How does a small protein grip a surface that mixes a strand's backbone hydrogen bonds, bulky aromatic rings and charges of both signs? That is the problem posed by this site on the Tol-pal system-associated acyl-CoA thioesterase. All structures and outcomes here are computed rather than measured, so real binding may differ.

Target: MSDRSRIFEWPIRVYFEDTDSAGIVYYANYLKFMERARSEWLRSFGIDVGKLVQSEKALFVVRSIQVNYQRPARLSDLLTVTVSLKRIGHASLELWQEVIRRNDTLCSSSLQLACLNADSLRPCRIPKQILEKL

Starting 68-residue minibinder: GARLVRTFSVTASDDDDGFTPEEARELLGQGPTDEEQAAAKEALEKALEKAPPGSKLNITITFTLDLD

Predicted starting complex, target first:
Amino acid sequence: MSDRSRIFEWPIRVYFEDTDSAGIVYYANYLKFMERARSEWLRSFGIDVGKLVQSEKALFVVRSIQVNYQRPARLSDLLTVTVSLKRIGHASLELWQEVIRRNDTLCSSSLQLACLNADSLRPCRIPKQILEKL
Amino acid sequence: GARLVRTFSVTASDDDDGFTPEEARELLGQGPTDEEQAAAKEALEKALEKAPPGSKLNITITFTLDLD
């Protein structure tokens, strides 16, 4: 159970494409950084989100995310994006993610992911093979 | 179709954390629809009306999946 409290970290560099003309990252691009970190978090368990539809007939979607923006991310920043698993439901995962620059938290977020059947797009149970790896 | 609906909350910060008004405008400067852009601008302007001069701003955005 201590493994579920472990914080996964993923480095992301801010590029021009992520920012406006003033070099500040748009609010929606933080979601892209967090999504990359989640994809790599799952990959660290041997779960490839790109193949999940074919292998398990399942996909994860964001049902909700609340993001608290505390300081701006800027062009050329090296960010650490975290993933913490907080709860495993039947058909959902609850995660906490932060975007960090050095010792500063730039934003924090509470996320709920839903597991959907890839064909019907209705909620479905998280496949056992996935649950065993988390 | 499925999409993430955005809700914006902007408040004055009690400390040195937060966004200057200009930084907040840049953070919120793009949205997928005119309606969402207008909502972000309204939340920002309301917070600036209430804030002490020189205040920084804290910004919370909630994204919720809408399956309609």
């Amino acid at each position: 159970m201590s493994d579920r409290s472990r914080i996964f970290e993923w480095p992301i560099r801010v590029y021009f494409e992520d920012t406006d003309s003033a070099g500040i990252v748009y609010y929606a691009n933080y979601l892209k950084f967090m999504e990359r970190a989640r994809s790599e978090w799952l990959r660290s368990f041997g779960i490839d989100v790109g193949k999940l539809v074919q292998s398990e007939k399942a996909l994860f979607v964001v049902r909700s995310i609340q993001v608290n923006y505390q300081r701006p991310a800027r062009l050329s920043d090296l960010l650490t994006v975290t993933v913490s698993l907080k709860r495993i439901g039947h058909a959902s995962l609850e995660l906490w993610q932060e975007v960090i620059r050095r010792n500063d938290t730039l934003c924090s977020s509470s996320l709920q992911l839903a597991c959907l059947n890839a064909d019907s797009l209705r909620p479905c149970r998280i496949p056992k093979q996935i649950l065993e790896k988390l | 179709g499925a999409r993430l609906v955005r809700t914006f909350s902007v408040t004055a910060s009690d400390d040195d954390d937060g966004f200057t008004p200009e930084e907040a405008r840049e953070l919120l400067g793009q949205g997928p629809t005119d309606e969402e852009q207008a909502a972000a601008k309204e939340a920002l302007e309301k917070a600036l009306e209430k804030a002490p001069p020189g205040s920084k701003l804290n910004i919370t955005i909630t994204f919720t999946l809408d399956l309609d």

The binder's second strand pairs with the target strand from Arg63 to Tyr69. Its first helix and flanking loops face the target's Asp20, Tyr26, Tyr27, Arg71 and Arg74. Each mutant is compared with the parent, the best design so far.

## Glutamine 30 to lysine

Problem: Is changing glutamine 30 to lysine likely to hurt the interaction?

Solution: No, predicted binding stays about the same. Both loop residues rest against the target's Tyr26 and hydrogen-bond to it, lysine through the backbone. The parent stays.

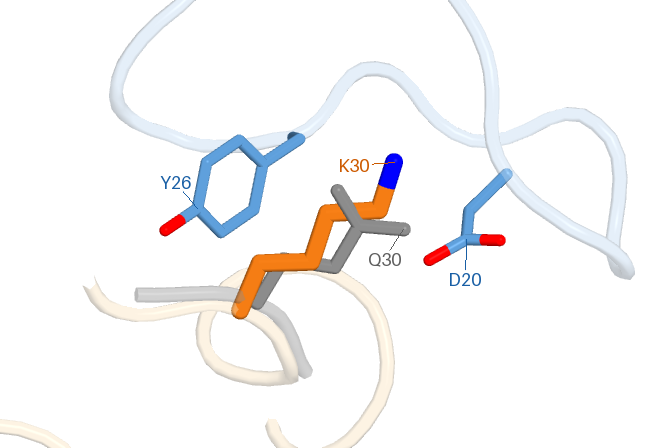
Glutamine 30 (gray) to lysine (orange), with the target's Asp20 and Tyr26 in blue. The close-ups each come from a single predicted structure, whose polar contacts are dashed; the text counts only contacts that most of the models share.

## Isoleucine 59 to valine

Problem: Does changing isoleucine 59 to valine raise binding?

Solution: It does in the model, and this mutant becomes the parent. Both strand residues touch the target's Tyr69 and pair with its backbone. Elsewhere, the binder's Asp15 gains a salt bridge to target Arg71 and its Asp17 settles against that arginine, while its Gly18 and Gln30 lose hydrogen bonding. The smaller side chain may let the binder seat differently.

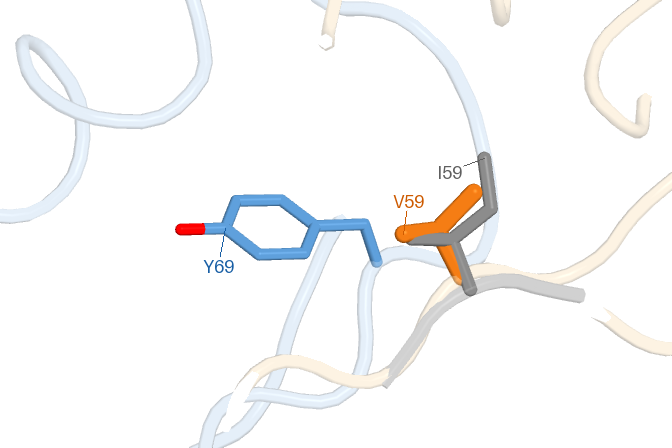
Isoleucine 59 to valine, beside the target's Tyr69.

## Aspartate 17 to asparagine

Problem: If aspartate 17 were changed to asparagine, would binding suffer?

Solution: Yes, predicted binding suffers. This loop residue trades its salt bridge with the target's Arg71 for a hydrogen bond, and the binder's Asp15 loses its bridge too. New contacts with target Gln70 apparently fail to compensate in this parent, so aspartate stays.

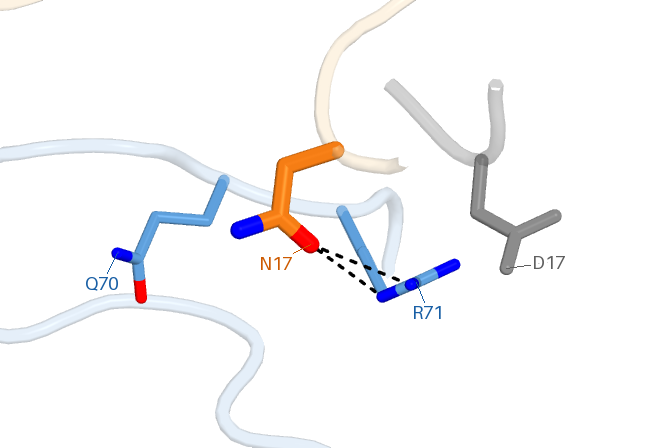
Aspartate 17 to asparagine near target Gln70 and Arg71, with the parent overlaid on the new pose.

## Phenylalanine 19 to lysine

Problem: Does binding rise after changing phenylalanine 19 to lysine?

Solution: No, it is predicted to fall sharply. The loop's phenylalanine nestles against the target's Tyr69, Gln70, Arg71 and Pro72, whereas the mutant cannot be placed reliably. A flexible, positive chain probably makes a poor substitute for a ring beside that arginine. Phenylalanine stays.

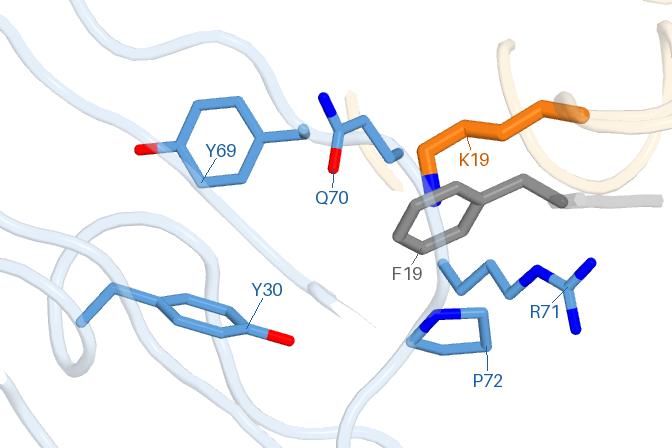
Phenylalanine 19 to lysine, with target Tyr30 and Tyr69 through Pro72.

## Glutamine 30 to leucine

Problem: The glutamine 30 to leucine mutant and the parent bind about equally. True or false?

Solution: False; the mutant is predicted to bind worse and is dropped. Glutamine touches the target's Tyr26 and makes a backbone hydrogen bond to it, while leucine finds no lasting contact. This spot may prefer a long side chain with a polar tip.

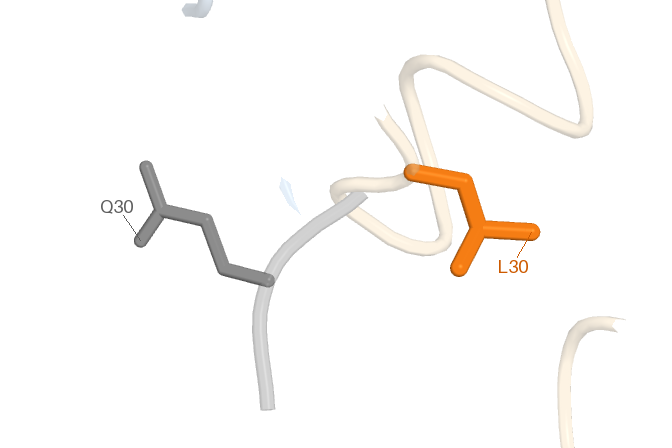
Glutamine 30 to leucine, with the parent overlaid on the new pose and no target residue near enough to show.

## Proline 32 to glycine

Problem: Should changing proline 32 to glycine be avoided?

Solution: No, it boosts predicted binding and is carried forward. Either loop residue only grazes the target's Tyr27, but now the binder's Leu28 leans on that tyrosine and its Gly31 makes a backbone hydrogen bond to it. Glycine's flexibility probably lets these neighbors move into place.

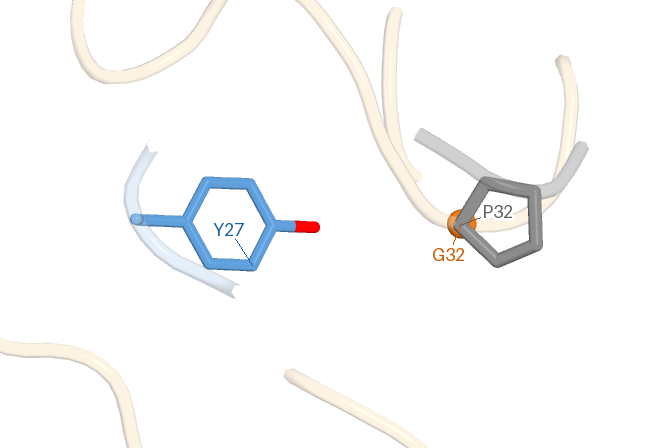
Proline 32 to glycine, near the target's Tyr27.

## Aspartate 17 to serine

Problem: Is changing aspartate 17 to serine likely to weaken the interaction?

Solution: No, it is expected to stay about level. Serine gives up the salt bridge to the target's Arg71 and only brushes that residue and Gln70, suggesting that this parent can spare the bridge. With nothing gained, aspartate remains.

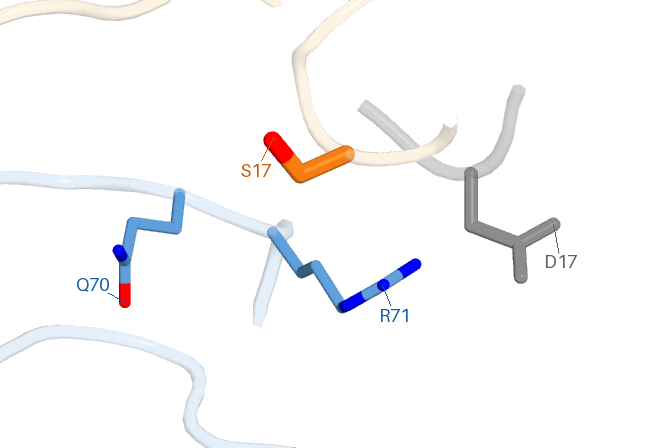
Aspartate 17 to serine near target Gln70 and Arg71, with the parent overlaid on the new pose.

## Glutamate 26 to tyrosine

Problem: Does changing glutamate 26 to tyrosine raise binding?

Solution: It doesn't; predicted binding is flat and the parent stands. This helix glutamate touches the target's Ile24 and sits against its similarly charged Asp20. Tyrosine removes the repulsion and also reaches target Ala22, but apparently that is not enough.

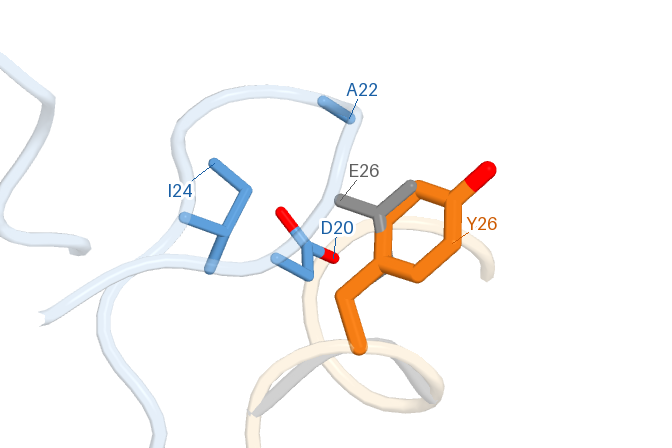
Glutamate 26 to tyrosine, with target Asp20, Ala22 and Ile24.

## Phenylalanine 63 to methionine

Problem: If phenylalanine 63 were changed to methionine, would binding suffer?

Solution: Yes, in the model it would, so phenylalanine stays. From the second strand, its ring spans the target's Tyr27, Leu31, Ile65 and Val67. Methionine keeps the backbone pairing but loses Tyr27 and Val67, probably because it is too narrow. The binder's Leu28 and Thr62 also lose contacts.

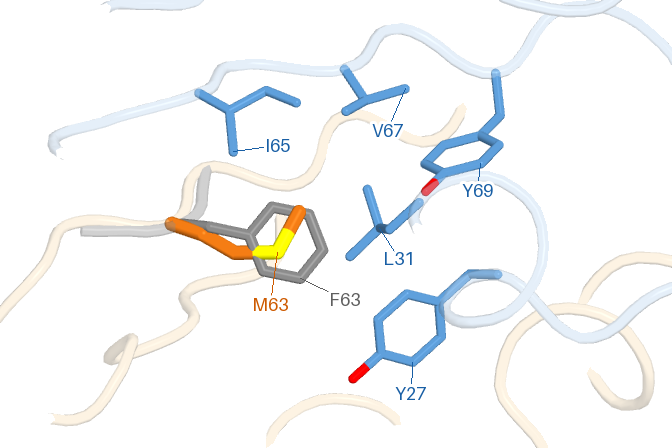
Phenylalanine 63 to methionine, among target Tyr27, Leu31, Ile65, Val67 and Tyr69.

## Leucine 28 to phenylalanine

Problem: Does binding rise after changing leucine 28 to phenylalanine?

Solution: No, computed binding falls steeply, and leucine is kept. This helix leucine lies against the target's Tyr27, which phenylalanine hardly reaches. The binder's Leu27 and Gln30 also come away from target Tyr30 and Tyr26, respectively, suggesting that the ring disturbs the local fit.

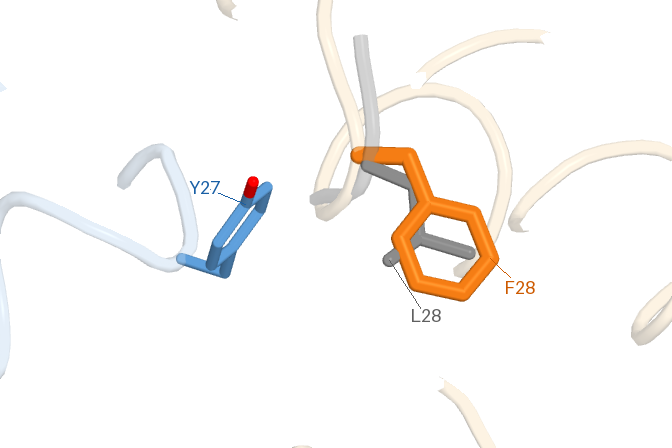
Leucine 28 to phenylalanine, beside the target's Tyr27.

## Glutamate 23 to aspartate, glutamate 26 to arginine

Problem: Changing glutamate 23 to aspartate and glutamate 26 to arginine leaves binding about equal. True or false?

Solution: False; this mutant is predicted to bind better and becomes the parent. Binder Asp23 preserves the contact with target Ile24 and the salt bridge to target Arg74. Binder Arg26 turns repulsion from the target's Asp20 into a salt bridge and also touches its Ala22. Charge matching is a plausible explanation, but neither helix replacement is tested alone.

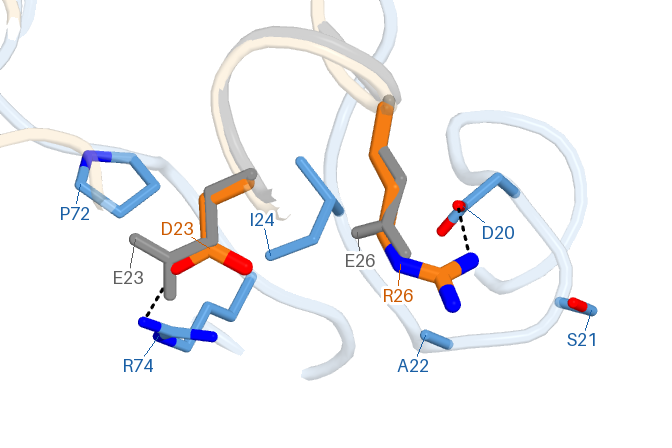
Glutamate 23 to aspartate and glutamate 26 to arginine, with target residues including Asp20, Ile24 and Arg74.

## Glycine 32 to tyrosine

Problem: Should changing glycine 32 to tyrosine be avoided?

Solution: Yes, predicted binding drops heavily. The new ring makes fuller contact with the target's Tyr27, but the binder's Gly31 loses its backbone hydrogen bond there. As with proline, loop shape seems to matter more than direct contact. Glycine stays.

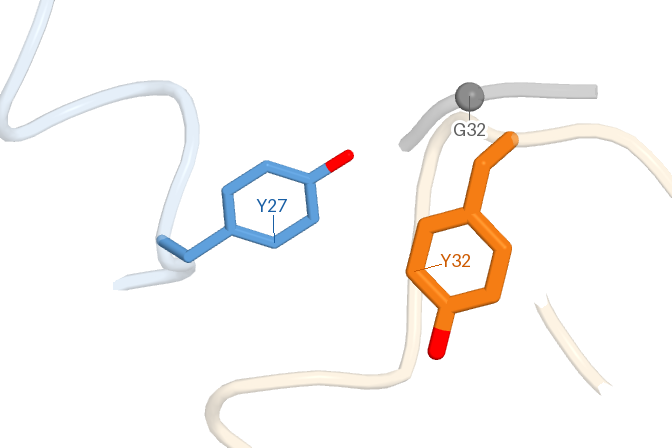
Glycine 32 to tyrosine, near the target's Tyr27.

## Threonine 64 to isoleucine

Problem: Is changing threonine 64 to isoleucine likely to hurt the interaction?

Solution: No, the prediction is essentially unchanged. Both strand residues merely skim the target's Arg63 and Ser64, so a greasier side chain probably has little to grip. Threonine remains.

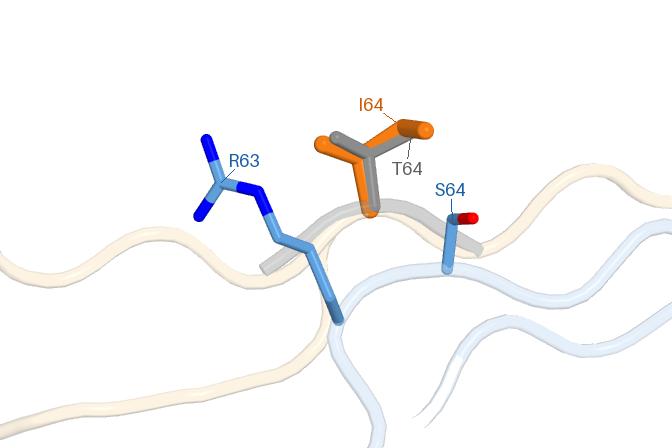
Threonine 64 to isoleucine, with target Arg63 and Ser64.

## Leucine 27 to lysine

Problem: Does changing leucine 27 to lysine raise binding?

Solution: It doesn't; it greatly lowers predicted binding. This helix leucine sits among the target's Tyr27, Tyr30 and Tyr69 and hydrogen-bonds to Tyr27, backbone to backbone. Lysine loses that bond, reaching instead for target Ile24 and a salt bridge with target Asp20. The binder's Arg6 and Phe8 also leave target Tyr27. New polar contacts apparently cannot replace the hydrophobic fit, so leucine stays.

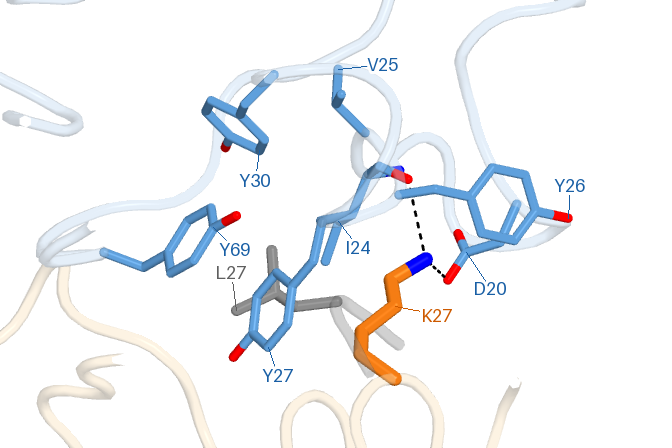
Leucine 27 to lysine, with target residues including Asp20, Ile24, Tyr27, Tyr30 and Tyr69.

## Valine 59 to tyrosine

Problem: If valine 59 were changed to tyrosine, would binding suffer?

Solution: Yes, modelled binding suffers badly, and valine is retained. Contacts with the target's Tyr69 survive, but despite some gains elsewhere, the binder's Arg6 and Phe8 stop pressing on target Tyr27, and its Asp17 loses the bridge to target Arg71. Since valine also beats isoleucine, bulk here probably shifts the wider interface.

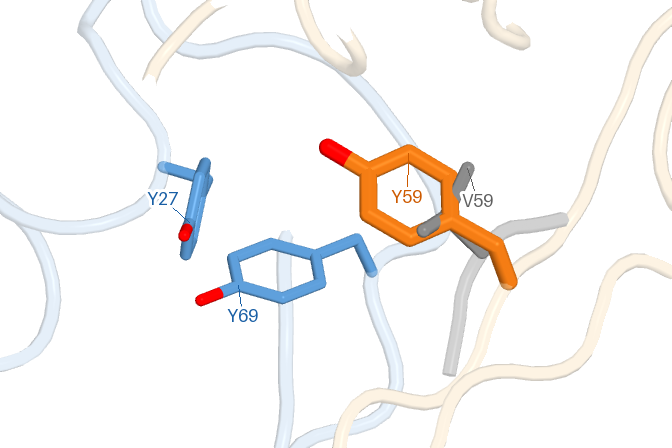
Valine 59 to tyrosine, with target Tyr27 and Tyr69.

## Aspartate 17 to asparagine, revisited

Problem: Does binding rise after changing aspartate 17 to asparagine in the current parent?

Solution: No, predicted binding stays flat, and aspartate is kept. Asparagine loses the salt bridge but still rests on the target's Arg71. This time the binder's Asp15 keeps its own bridge, which may explain why the earlier penalty disappears.

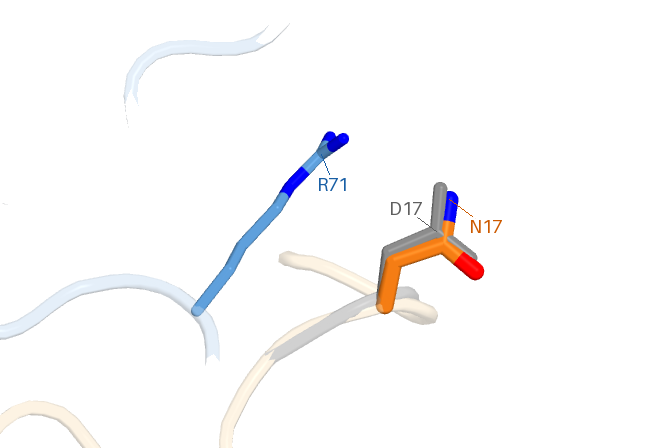
Aspartate 17 to asparagine, beside the target's Arg71.

## Glutamine 30 to lysine, revisited

Problem: The glutamine 30 to lysine mutant and the current parent bind about equally. True or false?

Solution: True, according to the prediction. Both residues lie against the target's Tyr26, again suggesting that either long, polar-tipped chain will serve. Glutamine remains.

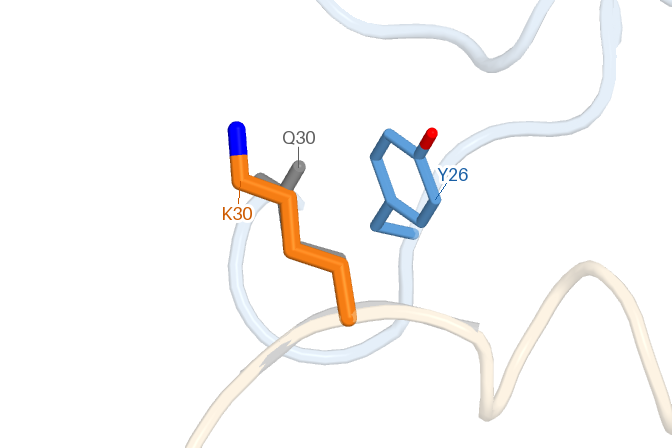
Glutamine 30 to lysine, beside the target's Tyr26.

## Asparagine 58 to valine

Problem: Should changing asparagine 58 to valine be avoided?

Solution: Not necessarily; it is predicted to be neutral. Valine generally suits strands, but both residues have only glancing contact with the target's Tyr69 and Gln70. The parent stays.

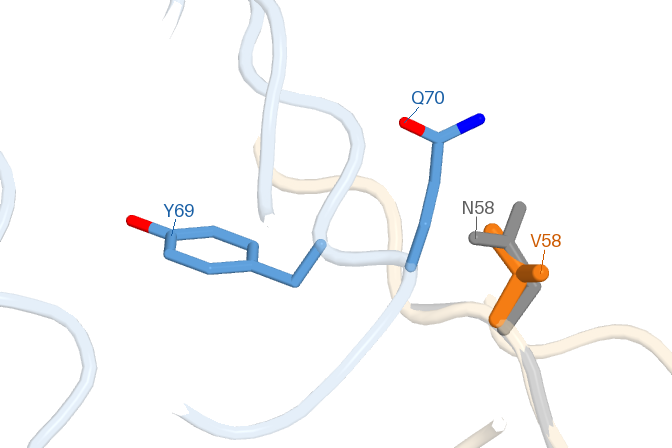
Asparagine 58 to valine, near target Tyr69 and Gln70.

## Leucine 65 to tyrosine

Problem: Is changing leucine 65 to tyrosine likely to hurt the interaction?

Solution: Yes, it is expected to, so leucine stays. Tyrosine preserves this strand position's contacts with the target's Arg63 and adds its Val62, yet the binder's Gly31 loses its hydrogen bond to target Tyr27. The local contacts alone don't explain the decline.

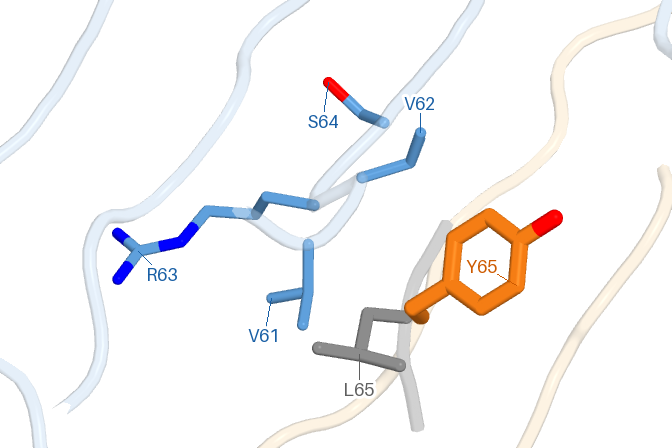
Leucine 65 to tyrosine, with target Val61 through Ser64.

## What this target wants

The best design carries isoleucine 59 to valine, proline 32 to glycine, glutamate 23 to aspartate and glutamate 26 to arginine. It is predicted to bind far better than the start, with a confidently modelled interface.

Final design: GARLVRTFSVTASDDDDGFTPEDARRLLGQGGTDEEQAAAKEALEKALEKAPPGSKLNVTITFTLDLD

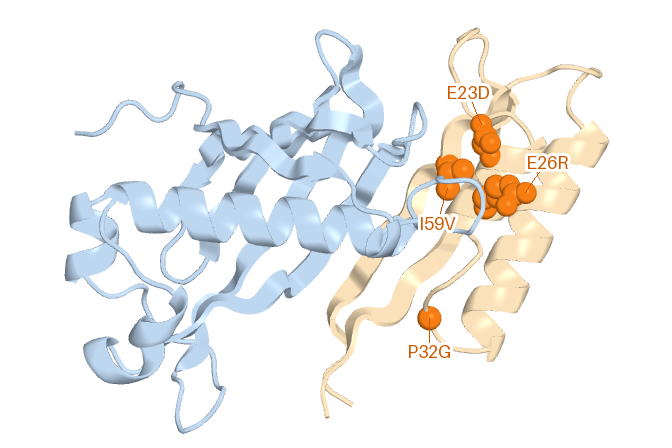
The final complex, with the target pale blue, the binder pale orange and the replaced side chains as orange spheres.

The predictions favor a binder strand whose positions 59, 61, 63 and 65 pair with the target's backbone, supported by well-fitted hydrophobic side chains. That means a small valine at 59, broad phenylalanine rings at 19 and 63, and leucines at 27 and 28 against the target's Tyr27. In the following binder loop, they favor glycine at 32 and glutamine or lysine at 30.

Around that core, the preferred design matches charges, with binder Asp23 and Arg26, tested together, facing target Arg74 and Asp20. Binder Asp15 and Asp17 meet target Arg71, although the charge at 17 is dispensable in later parents.

The predictions disfavor lysine at binder positions 19 and 27, leucine at 30, methionine at 63, and the aromatic replacements at 28, 32, 59 and 65. Judge a new contact by what happens to the whole interface, especially around the target's Tyr27.